Side-chain replacements in a minibinder against ribosomal protein P1

The target was large ribosomal subunit protein P1 from Methanococcus vannielii.

Target sequence: MEYIYAALLLNSANKEVTEEAVKAVLVAGGIEANDARVKALVAALEGVDIAEAIAKAAIAPVAAAAPVAAAAAPAEVKKEEKKEDTTAAAAAGLGALFM

Starting binder sequence: SPAARAMLRFLTELLAFYILFRDFVRRLRRERARSGGFEAAMLDDGITVIGVIHRAFARSGVKHVAYARRRYPGDAAHQRFFRRYDRVRRQ

Backbone model:
Amino acid sequence: MEYIYAALLLNSANKEVTEEAVKAVLVAGGIEANDARVKALVAALEGVDIAEAIAKAAIAPVAAAAPVAAAAAPAEVKKEEKKEDTTAAAAAGLGALFM
Amino acid sequence: SPAARAMLRFLTELLAFYILFRDFVRRLRRERARSGGFEAAMLDDGITVIGVIHRAFARSGVKHVAYARRRYPGDAAHQRFFRRYDRVRRQ
């Protein structure tokens, strides 16, 4: 789990998720980095924009409810706010693994 | 060969991440089915984001396993891994 938390930390700081960056985060946390595991993590997340996926998913639920909500809201301002809220929910969802 | 062993370690870790996030999504979905109100909304958002990560590992697995099948067709350790991979993906 610490490997994914390292990647999410870098992403939330708008940093590129690289092998060196992930290793640096793990070492700072006192964790010895497994090279193969870091490579698998970085390779799988290459080209994935987690923030974009969150924004896209948030738009999709709003669109599904759109007969009620779309008439009331200017879209550009709410997209930025929802992006931050969805990131917090993703962190809460990952926390459930510790339970 | 060192290269073949390094690839196998990489594929093994990639599959481990796939299983981890598949099981995580399944747990979140079970909890979602028992939830309502704001808890359900939070779980829906979590499932959405964790689902993106899970699919990223699934996609990477398809890509890299396909490469490894072509690169190491006669390697016994890779053949054992491919059977395990195929079994896991059918689950």

All structures and binding outcomes described here were computed, and none was measured.

The first design, F17L/T48Y, was predicted to bind worse than the starting binder, which remained the current lead. In the binder's first helix, Phe17 had rested against target Tyr3, Arg37, Ala40 and Leu41, while Thr48 in the second helix had met target Ala57. The variant could not be placed reliably on the target, so its contacts offered no explanation.

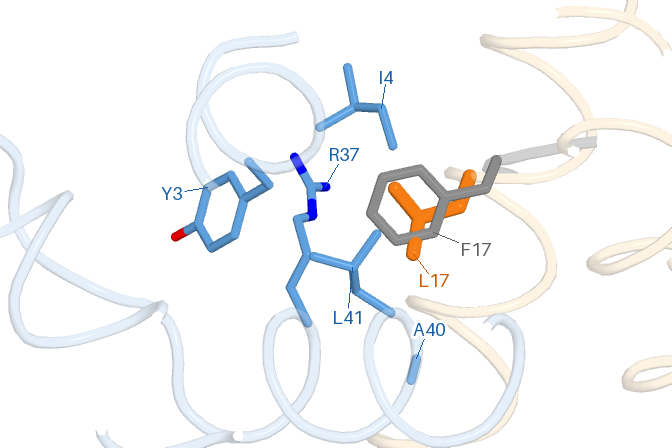
F17L near target Tyr3, Arg37, Ala40 and Leu41, with the old side chain in gray, the new in orange and target residues in blue. Only one of the repeated predictions is pictured each time, with dashes for its possible hydrogen bonds; the description keeps to bonds found in a majority of the models.

With F17A/F21Y/F24Y, predicted binding appeared greatly diminished. Binder Phe21 had touched target Ile4, and Phe24 had lain against target Gly93, Leu94 and Leu97. No dependable complex emerged. Removing the ring at 17 while adding hydroxyls beside nonpolar surfaces may have weakened the hydrophobic face of the first helix.

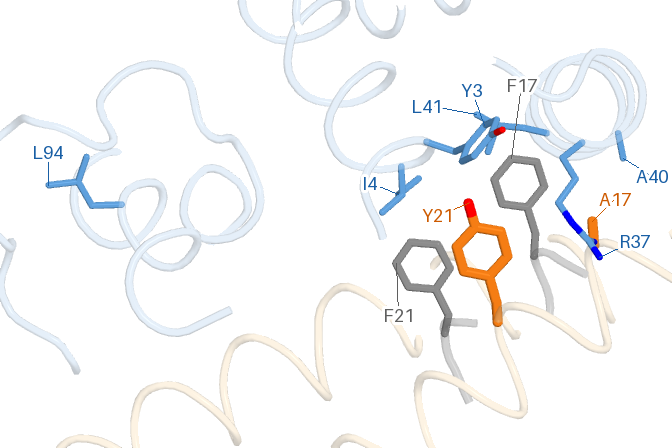
F17A and F21Y beside target Tyr3, Ile4, Arg37 and Leu41.

The F17L/I50F/A66R design was modelled to engage the target less strongly than the current lead did. In a shifted pose, binder Leu17 kept target Arg37, Ala40 and Leu41 but lost Tyr3. On the binder's second helix, Phe50 retained isoleucine's contact with target Leu94 and added Gly95, while position 66 found no steady partner as either residue. These modest changes did not clearly explain the decline.

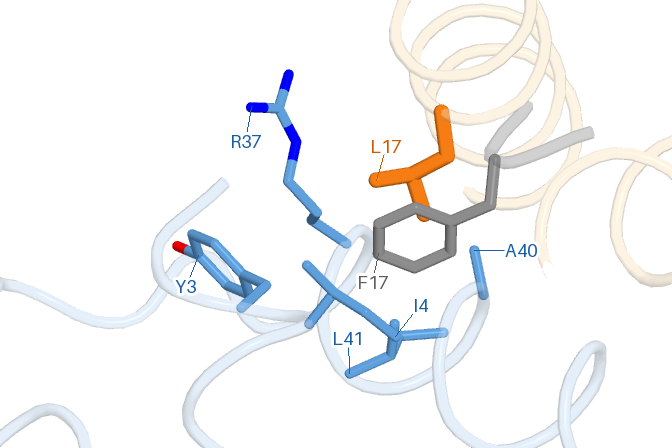
F17L among target Tyr3, Ile4, Arg37, Ala40 and Leu41.

For F10L/E13Y/F17E, predicted affinity was far below that of the current lead. Binder Phe10 had covered target Lys39, Ala40 and Ala43, and binder Glu13 had formed a salt bridge with target Arg37. The new pose was uncertain, but shrinking a hydrophobic group, removing an ion pair and putting a charge in a largely nonpolar site could each have contributed.

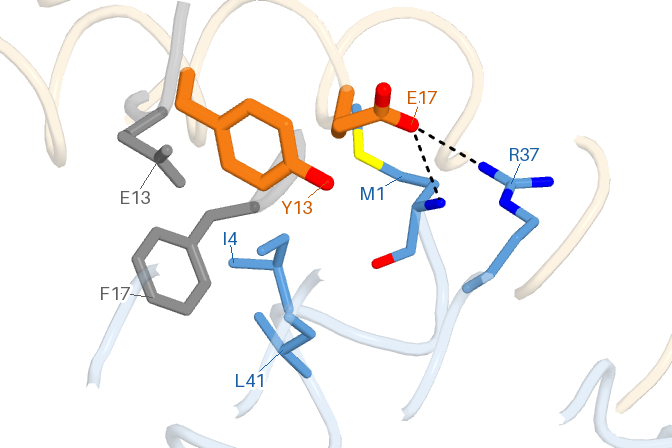
F17E and E13Y with target Met1, Ile4, Arg37 and Leu41, the old binder overlaid on the new pose.

The F24L/T48R/S60V design was expected to bind much worse. It replaced the binder ring near target Leu94 and Leu97 and enlarged binder Thr48 and Ser60, which had faced target Ala57 and Ala44 respectively. Crowding was possible, but with no trustworthy structure the cause stayed open.

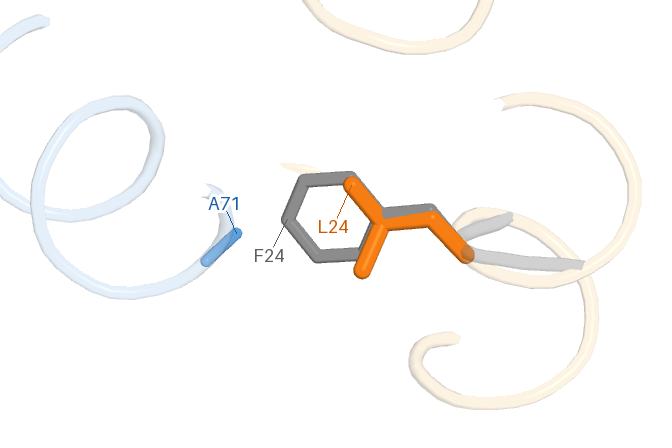
F24L with target Ala71, the old binder overlaid on the new pose.

In the presence of F17L/F21A/T48Y, predicted binding appeared enhanced, and this design became the current lead. Binder Leu17 held target Arg37, Ala40 and Leu41, Ala21 only grazed target Ile4, and Tyr48 reached beyond target Ala57 to Ala53 and Lys56. Elsewhere, binder Glu13 gained a hydrogen bond to target Asn34, and binder Ile53 and Phe57 picked up target Leu8 and Leu45 respectively.

Only F21A separated this design from the first, so in that background it made the difference. Perhaps the bulky Phe21 had kept neighbouring side chains from settling onto the target. A residue could make a contact and still be a net cost.

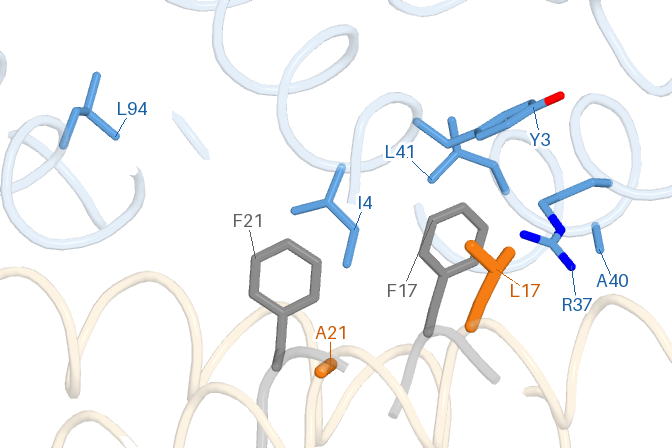
F17L and F21A beside target Tyr3, Ile4, Arg37 and Leu41.

The L20E/M42R/I50F design was computed to engage the target far more strongly than the current lead did, and took its place. Binder Leu20 had only brushed target Met1 and Arg37, whereas Glu20 hydrogen-bonded to the backbone of the former and paired with the charge of the latter. Binder Arg42 met target Ala89, where methionine had skimmed Ala92 and Gly93. As the pose shifted, binder position 50 went from marginal contact to nestling among target Met1, Ile4, Tyr5, Leu8 and Leu94. Both the polar anchor and the filled hydrophobic patch plausibly helped, although neither was isolated, and I50F had earlier appeared in a weaker design.

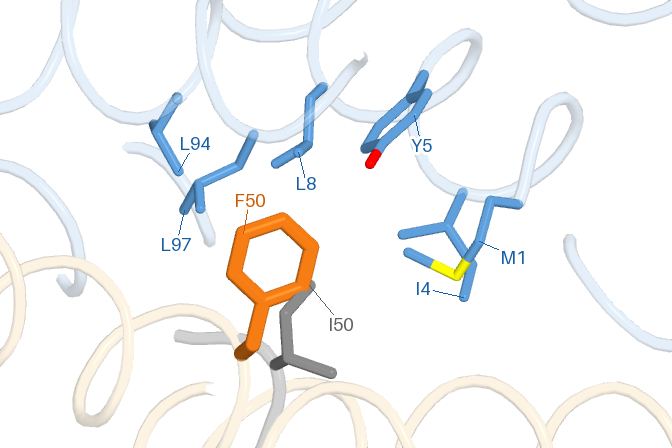
I50F among target Met1, Ile4, Tyr5, Leu8 and Leu94.

For F24L/D45R/Y48R, predicted affinity was similar to that of the current lead, which was kept. Binder position 24 traded target Met1 and Leu97 for Glu84. Binder Arg45 kept aspartate's contact with target Ala57 and added a salt bridge to Glu76, while binder Arg48 lost tyrosine's hold on target Ala53. Gains and losses may have cancelled in the altered pose.

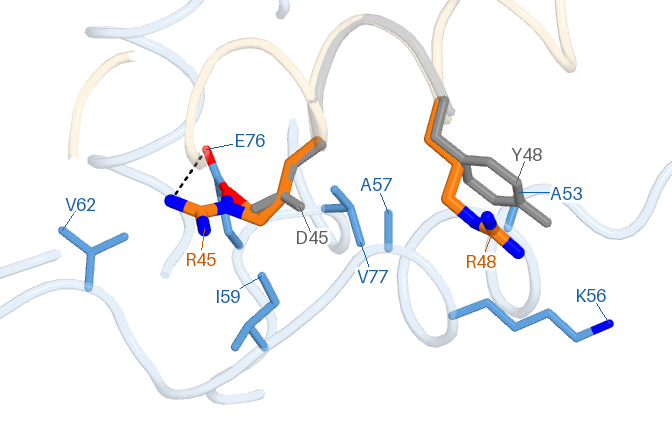
D45R and Y48R with target Ala53, Lys56, Ala57 and Glu76, the old binder overlaid on the new pose.

The L17W/F24M/I53F design was predicted to bind far worse. Binder Trp17 added target Tyr3 and Ile4, and binder Phe53 added target Leu45, while Met24 lost target Leu97. The binder also moved, and its Glu13 and Glu20 lost their hydrogen bonds to target Asn34 and Met1. The larger rings may have won local contact by displacing the polar anchors.

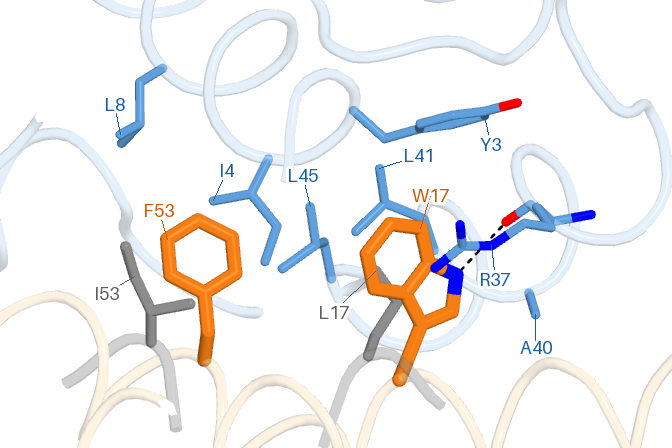
L17W and I53F near target Tyr3, Ile4, Leu8, Arg37 and Leu45.

With R42M/D45R, predicted binding appeared essentially unaffected, and the current lead stood. Binder position 42 left target Ala89 for Glu84, Leu94 and Phe98. Binder Arg45 hydrogen-bonded to the backbone of target Ala57 and Ala58 and formed a salt bridge with Glu84, but also approached the like-charged target Lys83. That repulsion, and the separation of binder Ile53 from target Leu8, may have offset the gains.

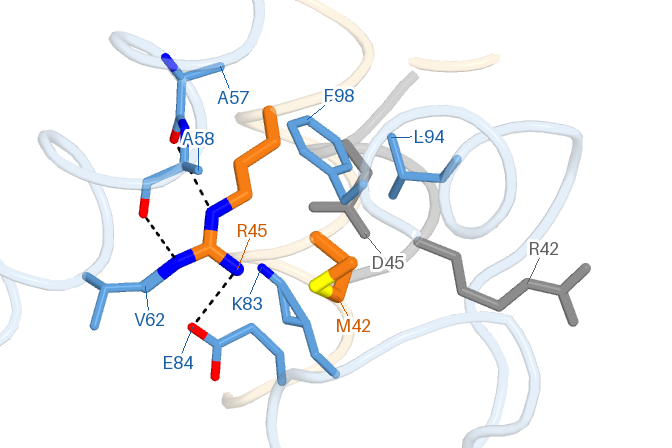
D45R and R42M near target Ala57, Ala58, Lys83, Glu84 and Phe98.

The E13N/D45I/Y48R design was modelled to engage the target about as strongly as the current lead did, and was not carried forward. Binder Asn13 exchanged the salt bridge to target Arg37 for a hydrogen bond and lost the bond to Asn34. Binder Ile45 and Arg48 both stayed on target Ala57, though Arg48 gave up target Ala53 and Lys56 for Ala60. A neutral polar residue at 13 thus seemed tolerable in this combination.

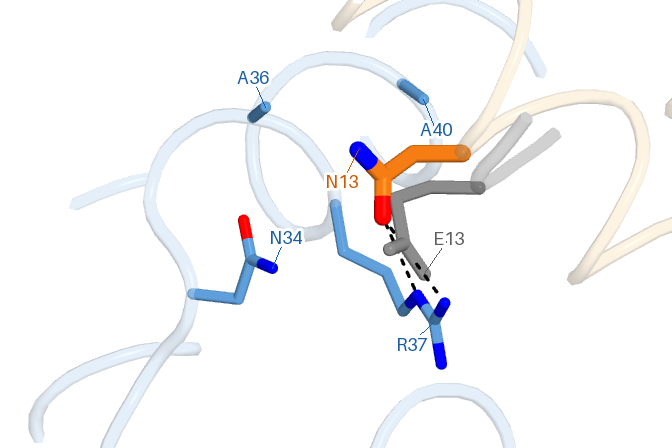
E13N beside target Asn34, Ala36, Arg37 and Ala40.

For L28V/F38I/A56W, computed affinity was far lower than for the current lead. Binder Leu28 had lacked a steady partner, Phe38 had grazed target Ala89, and Ala56 had sat just within reach of target Ala44, Leu45 and Val48. Tryptophan may have been too large for that space, although no reliable pose was available to support the idea.

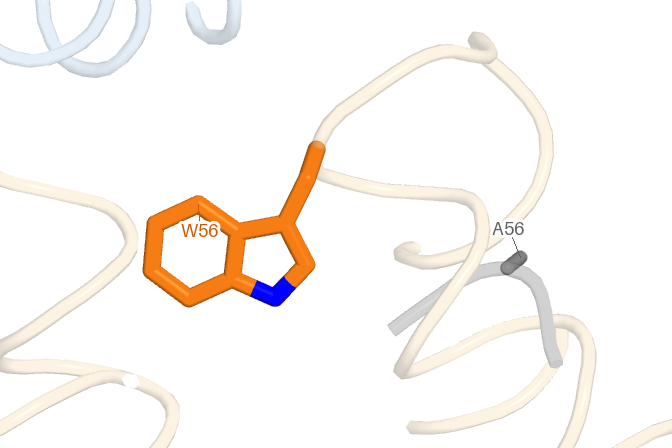
A56W, the old binder overlaid on the new pose, with no target residue near enough to draw.

The F38A/D45R design was expected to bind slightly better, and became the current lead. Binder Ala38 met target Glu81 in place of phenylalanine's faint contact with Ala89, and binder Arg45 extended from target Ala57 to Ala58. The pose shifted, and binder Arg42 left target Ala89. D45R had already appeared in two neutral designs with differing contacts, so the small gain could not be assigned to it alone.

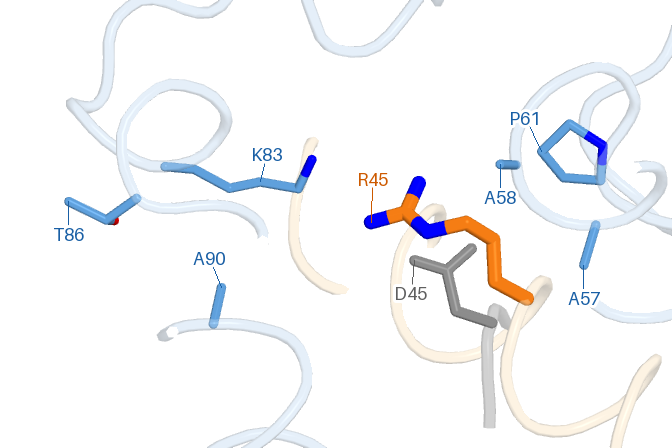
D45R near target Ala57, Ala58, Pro61 and Lys83.

In the presence of E13Q/E20W/H64I, predicted binding appeared sharply diminished. Binder Glu13 and Glu20 had both formed salt bridges with target Arg37, whereas binder His64 had made no lasting contact. The complex could not be modelled with confidence. Losing both charges, or forcing a large ring into the polar site at 20, was a plausible cause.

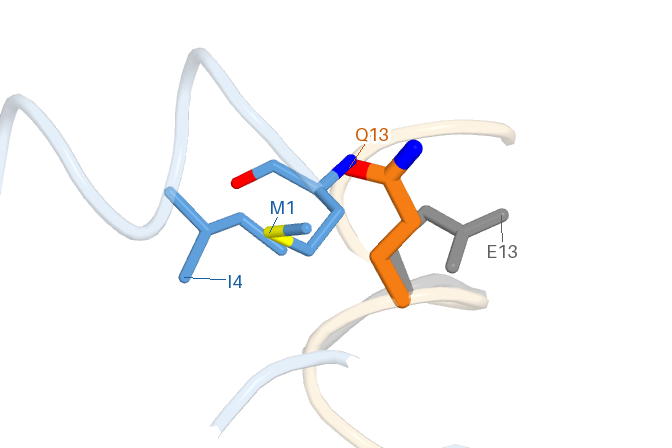
E13Q with target Met1 and Ile4, the old binder overlaid on the new pose.

The R9L/E20Q/R27F design was predicted to engage the target about as strongly as the current lead did, and did not displace it. Binder Leu9 settled on target Ala36, which arginine had only skimmed, and Phe27 brought a previously unengaged binder position to target Thr87 and Ala90. Binder Gln20 lost the salt bridge to target Arg37 but kept the hydrogen bond to the Met1 backbone. Either that bond sufficed or new contacts compensated, among them a salt bridge from binder Asp23 to target Lys78.

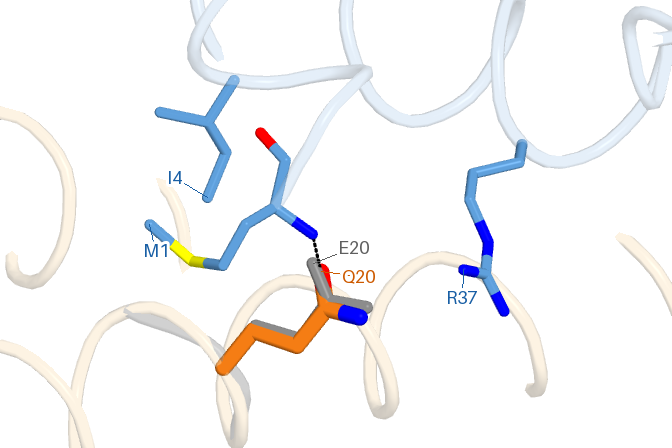
E20Q with target Met1, Ile4 and Arg37, the old binder overlaid on the new pose.

The best design overall carried F17L/L20E/F21A/F38A/M42R/D45R/T48Y/I50F. Its interface was modelled confidently, and its predicted binding was far better than that of the starting binder.

Final binder sequence: SPAARAMLRFLTELLALYIEARDFVRRLRRERARSGGAEAARLDRGIYVFGVIHRAFARSGVKHVAYARRRYPGDAAHQRFFRRYDRVRRQ

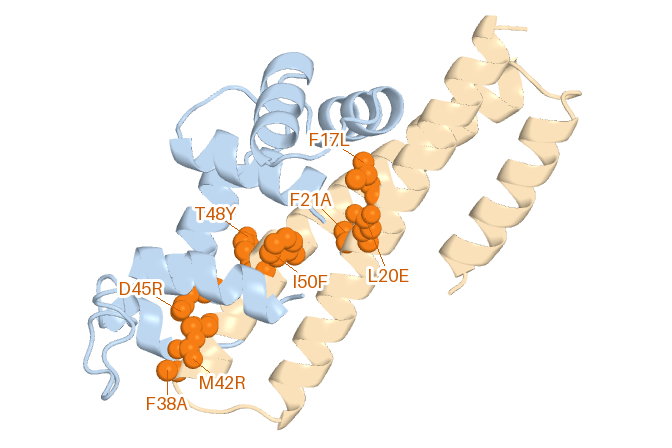
The whole final complex, with the target in pale blue, the binder in pale orange and side chains that differ from the start as orange spheres.

The predictions favored a hydrophobic binder face with carefully distributed bulk. On the first helix, Phe10, Leu14 and Leu17 covered the target helix around Ala40, and alanine was preferred to phenylalanine at binder position 21. On the second, Phe50, Ile53 and Phe57 covered the target patch formed by Ile4, Leu8, Leu41 and Leu45, while binder Tyr48, Val49 and Val52 lay along target Ala53 to Ala57. Arginine was also tolerated at 48 in later designs.

At the polar edge, the predictions favored hydrogen-bonding residues at binder positions 13 and 20, facing target Asn34, Arg37 and the Met1 backbone. Glutamate served at both, and an amide at either one was tolerated alongside other replacements. Contacts with the target's C-terminal stretch varied between poses and were a poor guide to outcome. The predictions disfavored designs with alanine, glutamate or tryptophan at binder position 17, added bulk at 53, 56 or 60, or both anchoring glutamates removed, although each of these was seen only in combination with other changes.